The target was dynein light chain Tctex-type 1 from Ochrophyta.

Target sequence: MDFVETGEEFLLEDVDTTIKSAIGSVLNDAVFNASKVNDWSNNIISSGLKGLQSLNRPFKYVLTVIIMQKNGAGLTTAVSTFWDATKDGLCKVTWENASMHCIVTVYGVSLNLDSPSETD

Starting antibody Fv, numbered sequentially along each chain: VH: QVQLVQSGAELKKPGSSVKVSCKASGYTFTRYDMNWVKQAPGQGLEWIGRILVLSGRAHYNQDFKDKATLTVDKSTNTAYMELSSLRSEDTAVYYCARLRRLAFVDWGQGTLVTVSS VL: DIQMTQSPSTLSASVGDRVTITCKASENITILLSWYQQKPGKAPKLLIYGASILQTGVPSRFSGSGSGTDFTLTISSLQPDDFATYYCGQSLRDTFTFGQGTKVEVK

The two are predicted to dock like this:
Amino acid sequence: MDFVETGEEFLLEDVDTTIKSAIGSVLNDAVFNASKVNDWSNNIISSGLKGLQSLNRPFKYVLTVIIMQKNGAGLTTAVSTFWDATKDGLCKVTWENASMHCIVTVYGVSLNLDSPSETD
Amino acid sequence: QVQLVQSGAELKKPGSSVKVSCKASGYTFTRYDMNWVKQAPGQGLEWIGRILVLSGRAHYNQDFKDKATLTVDKSTNTAYMELSSLRSEDTAVYYCARLRRLAFVDWGQGTLVTVSS
Amino acid sequence: DIQMTQSPSTLSASVGDRVTITCKASENITILLSWYQQKPGKAPKLLIYGASILQTGVPSRFSGSGSGTDFTLTISSLQPDDFATYYCGQSLRDTFTFGQGTKVEVK
């Protein structure tokens, strides 16, 4: 089970949908191709950041992208953060087609740093 | 159970203003955008704008930025839309709607605003 | 703005018919399309989001397909409750836009 911490305005469902759209716009029905994955990764990040910007939420975003061929190998990823969990947010988005997996992790760092946390 | 309950119908004169309310219950009000949609008689749906409830920042359809003002009252879980300088073209049913998964999942019952001389 | 064009504007059908409504976007919106049903005097009701994902509580006779610019809503066997107006809506940009509507009426 993916554990996801989220700040007040970091809406996981909207972020997830936005990123799935970005991945699909680049990969769609493409077959894994090692010579193209760097371009695909850059295009996914660019499209994803543009989509996140259009949500009009007060965040700085960091995206990481993994593209993995479906060949039976296992993969695990883990994330740990030291931040304000009441303001900052994290979303791990998984996507797949017939030949590959794509995992995009979105980190949203709140621009509302002027407000003190009520939980210290 | 999510509910969006809107204020009652309004009959207004041209040049006046109206403020429509939308009281939310059944979910954490501050975690979702509130949106407003216009439907003129016999016409389709037109998005007016959205407000990020926690921050109070609003984003408008360009066609409505000089017409509509969106606000919220977090203490009462209520969103508001004010329409200014009313004209007959503003006669419509106005809906509030909650955005989830980039779709309008929950809708208020609608508020008929009638503008007549 | 991204314009959404529905076809047909009006459709006459009988109970049991297979009904197909199309929606075209003026630019690539990927899968960021939703379908709504509206009956007279009622608020719209979400049927489909993400082009093809059925909203909870919506009967399985409804389905959506497509990506990019061309999308389809299908009702596999029309029921009396399905006579209504249907709208598509796009959510790619921070300005959301709807199709002009398709009225499904009794033949």

All structures and binding effects here were computed rather than measured, so experiments might tell a different story.

## Candidate 1

With threonine in place of heavy Arg31 and alanine in place of heavy Arg101, the antibody was predicted to bind more loosely. Arg31 had only grazed the target, but Arg101 had formed a salt bridge with target Glu13 and a backbone hydrogen bond to Asp14. No reliable pose emerged, so alanine's short reach toward Glu13 was only a possible cause. The starting design remained the parent.

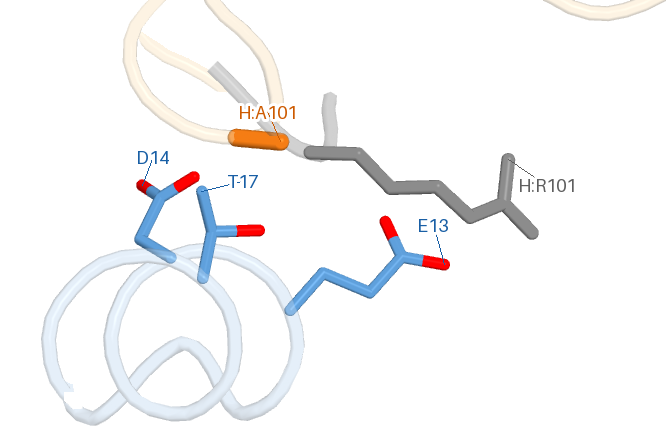
Alanine (orange) in place of heavy Arg101 (gray), with target Glu13, Asp14 and Thr17 in blue. The close-ups each come from a single predicted structure, whose polar contacts are dashed; a bond that most other predictions lack is treated as absent in the text.

## Candidate 2

The variant with asparagine in place of heavy His59 and tyrosine in place of light Thr30 was expected to lose affinity. His59 had rested against target Asn56, while Thr30 had hydrogen-bonded to Ser21 and touched Ser25. Tyrosine may have crowded that helical surface, but the complex was too uncertain to tell.

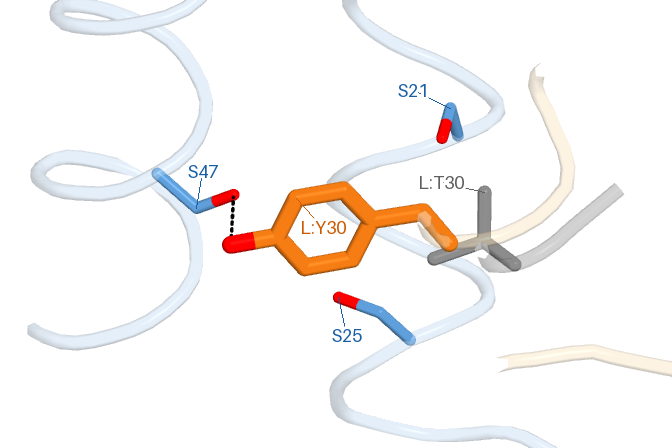
Tyrosine in place of light Thr30, with target Ser21, Ser25 and Ser47.

## Candidate 3

Putting phenylalanine in place of heavy Leu54 and tyrosine in place of heavy Arg101 made predicted binding tighter. In CDR-H2, leucine had touched only target Glu9, whereas the broader ring covered Glu8 too. In CDR-H3, tyrosine stayed against target Glu13, exchanging the salt bridge for a hydrogen bond. Aromatic faces may have suited the glutamates' aliphatic stems, though neither replacement was tested alone. This became the parent.

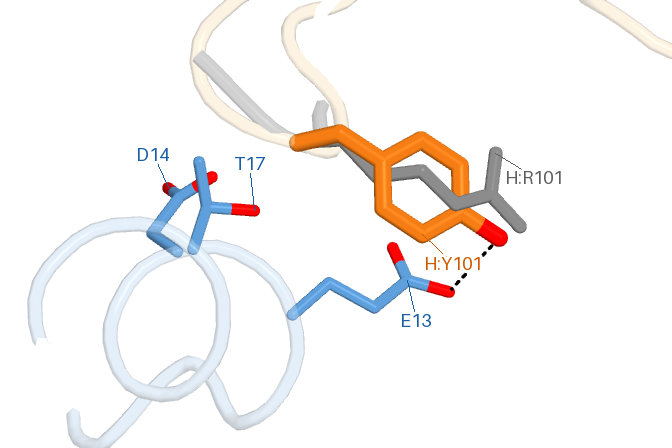
Tyrosine in place of heavy Arg101, with target Glu13, Asp14 and Thr17.

## Candidate 4

Lysine in place of heavy Arg31 and serine in place of heavy Arg50 left the antibody far inferior to the parent in modelled binding. Arg31 had hydrogen-bonded to the backbone of target Gly7 and paired with Glu8. Arg50 had bonded to the backbone of target Leu55, despite the like charge of nearby Arg57. Serine may have left a gap, although there was no dependable structure to check.

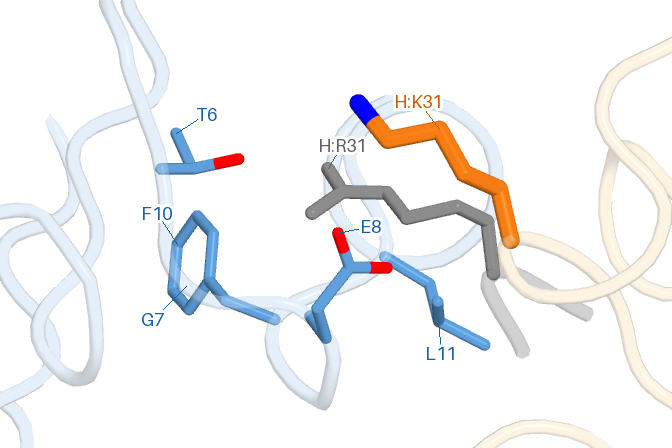
Lysine in place of heavy Arg31, with target Gly7, Glu8 and Leu11.

## Candidate 5

When isoleucine went in place of heavy Arg100 and glutamate in place of light Asp94, predicted binding held steady. Isoleucine lay against target Glu13, where arginine had made a salt bridge, and glutamate preserved aspartate's hydrogen bond to target Asn56. Packing apparently could stand in for that charge pair. Neither replacement was kept.

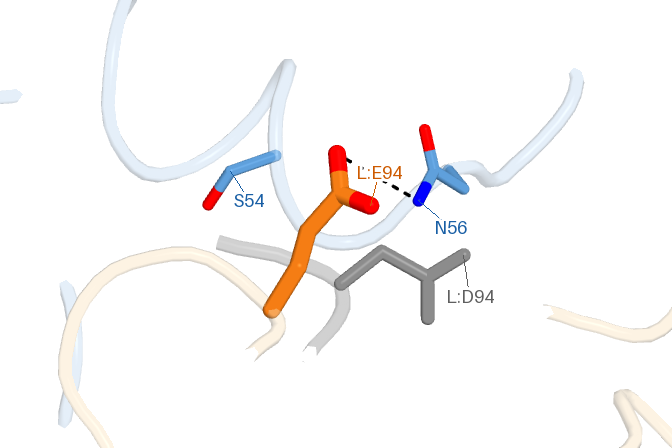
Glutamate in place of light Asp94, with target Ser54 and Asn56.

## Candidate 6

With tyrosine in place of both heavy Leu52 and heavy Arg100, the antibody was predicted to bind far more loosely. Leu52 had leaned on target Arg57, and Arg100 had paired with Glu13. The candidate could not be placed with confidence. Either ring may have been too bulky for its site.

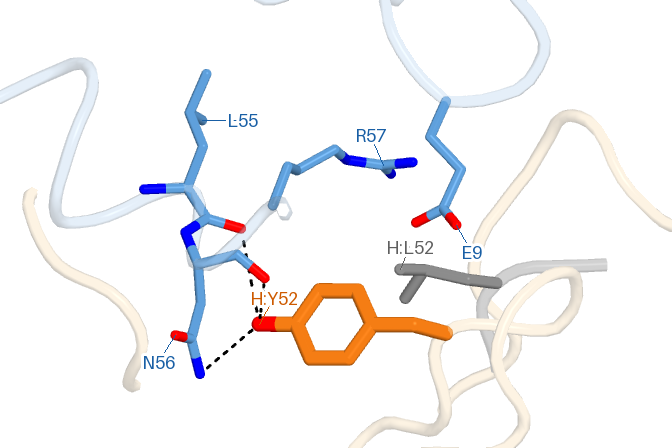
Tyrosine in place of heavy Leu52, with target Glu9, Asn56 and Arg57.

## Candidate 7

The variant with aspartate in place of both heavy Thr30 and light Thr30 was expected to lose affinity. The heavy threonine had hydrogen-bonded to target Glu8, the light one to Ser21. The new contacts were unresolved, but aspartate lacks a hydroxyl donor and may have been repelled by Glu8.

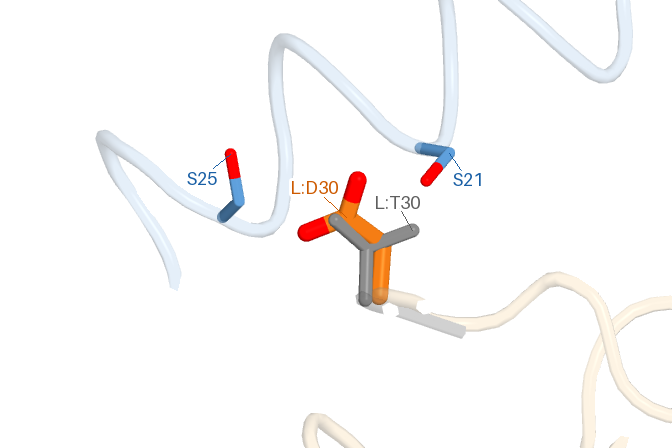
Aspartate in place of light Thr30, with target Ser21 and Ser25.

## Candidate 8

Putting lysine in place of heavy Arg31 and phenylalanine in place of heavy Leu102 made computed binding much weaker. Arg31 had held target Gly7 and Glu8, while Leu102 had nestled among Asp14, Thr17 and Leu55, its backbone bonded to Asp14. No trustworthy pose remained. That niche may have been too tight for a rigid ring, though the lysine could have contributed.

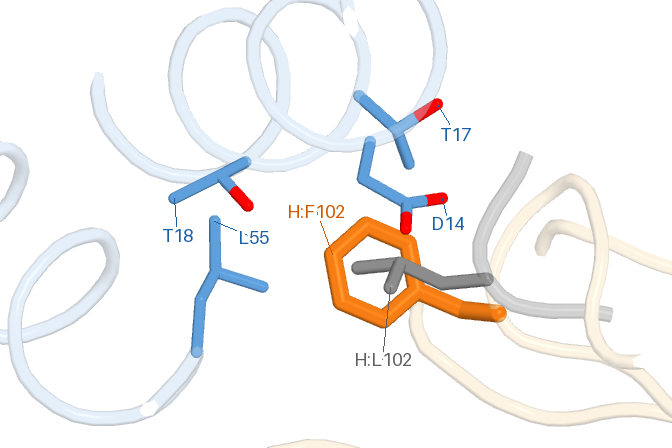
Phenylalanine in place of heavy Leu102, with target Asp14, Thr17 and Leu55.

## Candidate 9

Glycine in place of heavy Leu99 and aspartate in place of heavy Leu102 made a predicted binder far inferior to the parent. Leu99 had merely brushed target Asp14, whereas Leu102 had fitted against Asp14, Thr17 and Leu55. The binding mode became uncertain. Plausibly, aspartate brought a repulsive charge toward Asp14, and glycine loosened CDR-H3.

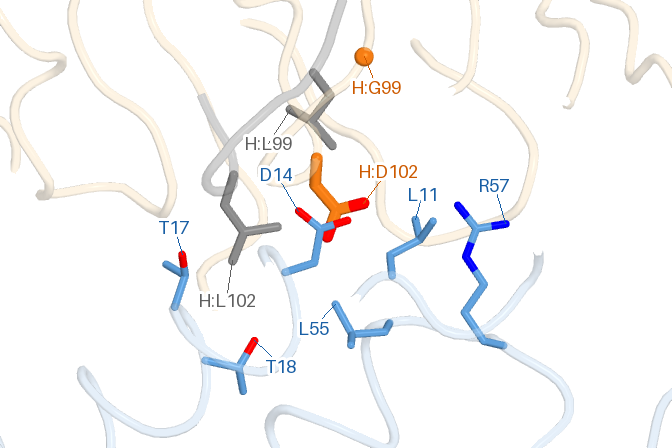
Aspartate in place of heavy Leu102 and glycine in place of heavy Leu99, with target Asp14, Thr17 and Leu55.

## Candidate 10

When isoleucine went in place of heavy Leu52 and histidine in place of light Asp94, modelled binding hardly moved. Isoleucine kept the contact with target Arg57 and added Glu9. Histidine bonded to the backbone of target Leu55, where aspartate had engaged Asn56. Heavy Arg50 and Ser55 each lost a hydrogen bond, perhaps offsetting any gain, and the parent stayed.

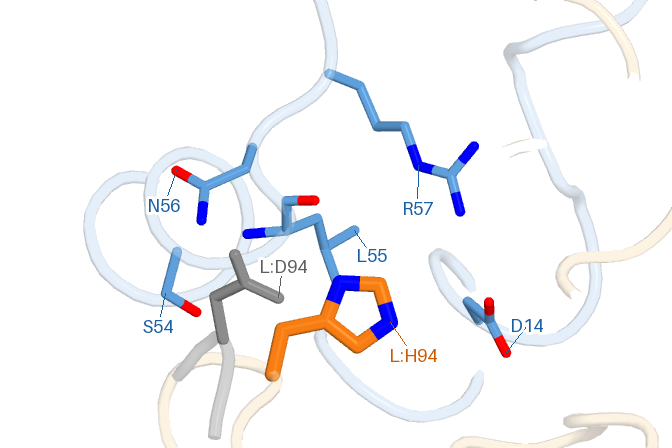
Histidine in place of light Asp94, with target Leu55 and Asn56.

## Candidate 11

With lysine in place of heavy Arg31 and arginine in place of heavy Leu99, the antibody was predicted to bind more tightly. Lysine gave up the bonds to target Gly7 and Glu8 and only skimmed that region. Arg99 turned a marginal contact with target Asp14 into a salt bridge, despite approaching target Arg57. That bridge seemed the likelier source of the gain, and Lys31 now looked less likely to explain candidates 4 and 8. Both replacements were carried forward.

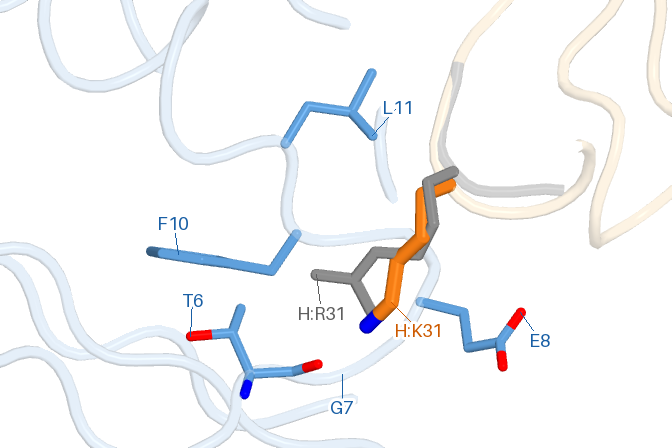
Lysine in place of heavy Arg31, with target Thr6, Gly7, Glu8 and Leu11.

## Candidate 12

The variant with histidine in place of heavy Arg50 and lysine in place of heavy Arg100 was expected to keep roughly the parent's affinity. Histidine lost the bond to the backbone of target Leu55 but eased the like-charge encounter with Arg57. Lysine touched target Glu13 without the former salt bridge, while heavy Tyr32 gained a hydrogen bond to it. These exchanges may have cancelled, and neither replacement was retained.

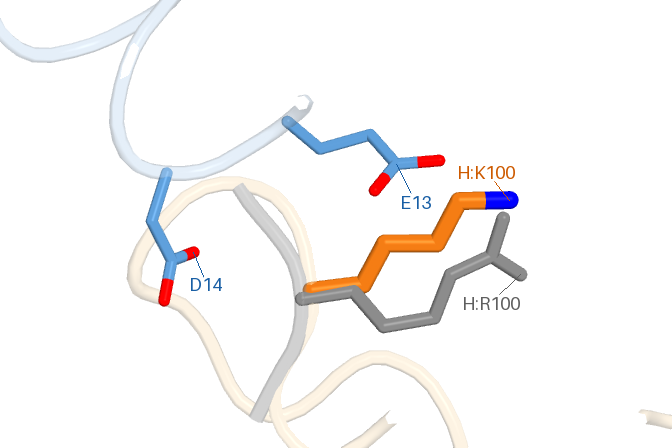
Lysine in place of heavy Arg100, with target Glu13 and Asp14.

## Candidate 13

Putting arginine in place of heavy Tyr101 and methionine in place of light Leu32 made predicted binding much weaker. Tyr101 had lain against target Glu13 and hydrogen-bonded to it, and Leu32 had touched Ser21. The result fitted the preference for tyrosine suggested by candidate 3, but with no credible pose, methionine could equally have been responsible.

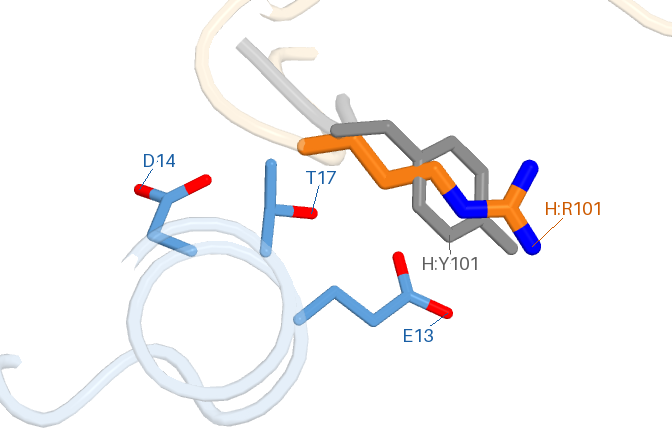
Arginine in place of heavy Tyr101, with target Glu13, Asp14 and Thr17.

## Candidate 14

Phenylalanine in place of light Ile31 and methionine in place of light Arg93 made the antibody far superior to the parent in computed binding. In CDR-L1, isoleucine had touched only target Ser21, whereas the ring spread across Thr18, Ser21, Ala22 and Ser47. These small helical residues plausibly offered it a shelf. In CDR-L3, arginine had scarcely reached target Ser54, but methionine lay against Gln53 and made backbone hydrogen bonds to Ser54 and Asn56.

The pose also shifted. Heavy Lys31 and Tyr32 settled onto target Leu11, while heavy Asp33 lost its salt bridge with target Arg57 but escaped the like charge of Asp14. The gain could not be assigned to either replacement, and both entered the parent.

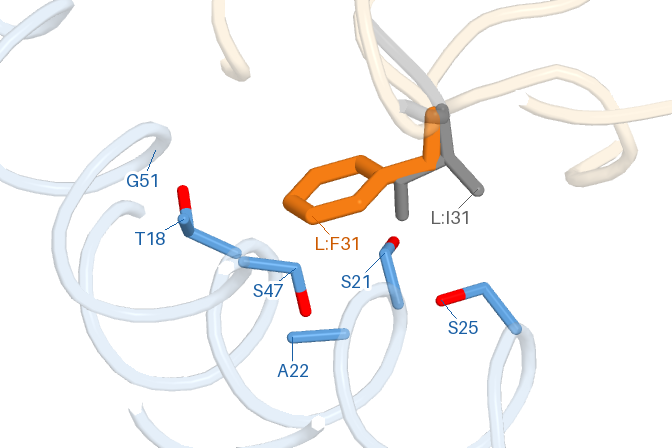
Phenylalanine in place of light Ile31, the old binder superimposed on the new pose, with target Thr18, Ser21, Ala22 and Ser47.

## Candidate 15

When alanine went in place of heavy Tyr32 and threonine in place of heavy Val53, predicted binding stayed about level. Alanine surrendered the contact with target Leu11 and only grazed Arg57, and neither residue at position 53 engaged the target consistently. Heavy Lys31 and light Phe31 also lost interactions, so the contacts did not explain this tolerance. The parent was unchanged.

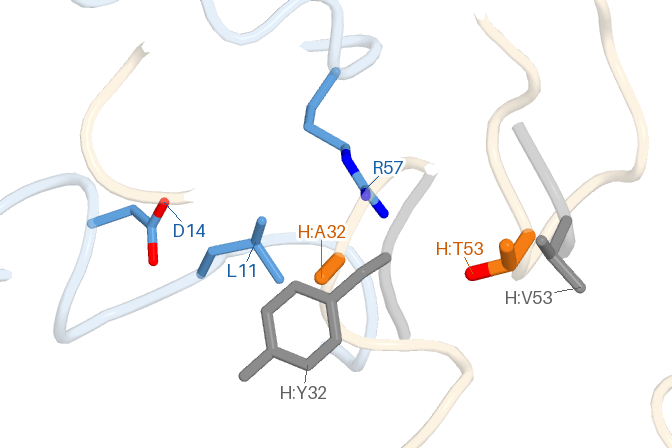
Alanine in place of heavy Tyr32 and threonine in place of heavy Val53, with target Leu11, Asp14 and Arg57.

## Candidate 16

With tyrosine in place of heavy Arg100 and threonine in place of light Ser91, the antibody was predicted to bind far more loosely. Arg100 had formed salt bridges with target Glu13 and Asp14, whereas tyrosine found no stable partner, and heavy Tyr101 lost its backbone bond to Asp14. Threonine turned a faint contact with target Ser54 into a backbone hydrogen bond. Together with candidate 6, this cast suspicion on tyrosine at position 100.

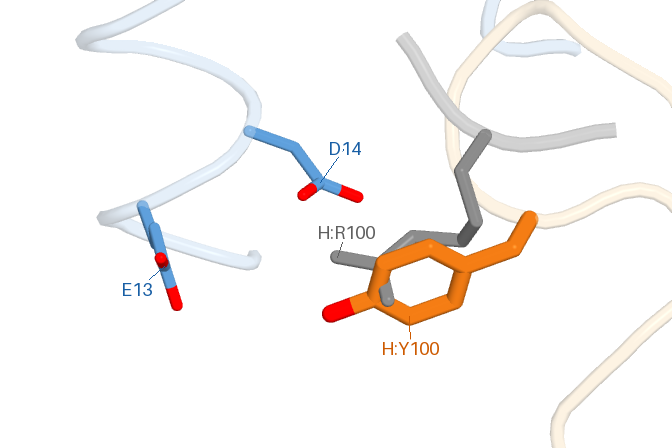
Tyrosine in place of heavy Arg100, with target Glu13 and Asp14.

## What the predictions favored

Candidate 14 was the best overall, with predicted binding far better than the start and a confidently modelled interface. It carried heavy Lys31, Phe54, Arg99 and Tyr101, and light Phe31 and Met93.

Its sequence: VH: QVQLVQSGAELKKPGSSVKVSCKASGYTFTKYDMNWVKQAPGQGLEWIGRILVFSGRAHYNQDFKDKATLTVDKSTNTAYMELSSLRSEDTAVYYCARRRYLAFVDWGQGTLVTVSS VL: DIQMTQSPSTLSASVGDRVTITCKASENITFLLSWYQQKPGKAPKLLIYGASILQTGVPSRFSGSGSGTDFTLTISSLQPDDFATYYCGQSLMDTFTFGQGTKVEVK

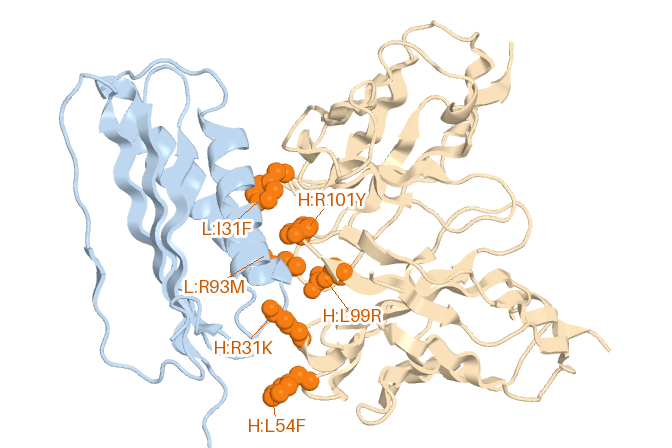
The final complex, with the target pale blue, the antibody pale orange and side chains differing from the start as orange spheres.

Because replacements came in pairs, individual preferences remained inferences. The predictions favored a CDR-H3 that met target Glu13 and Asp14 with tyrosine at heavy 101 and arginine at 100, although isoleucine or lysine at 100 was tolerated before the pose shifted. Heavy 99 suited arginine, which ended up hydrogen-bonding to target Ser54, Leu55 and Asn56. Heavy 102 suited leucine, lying against target Gly51, Ser54 and Leu55.

Around that core, they favored aromatic rings at heavy 54, over target Glu8 and Glu9, and at light 31, over the small helical residues, together with an uncharged methionine at light 93 beside target Gln53. They disfavored designs with tyrosine at heavy 52 or 100, serine at heavy 50, alanine at heavy 101, phenylalanine or aspartate at heavy 102, aspartate at either position 30, or tyrosine at light 30.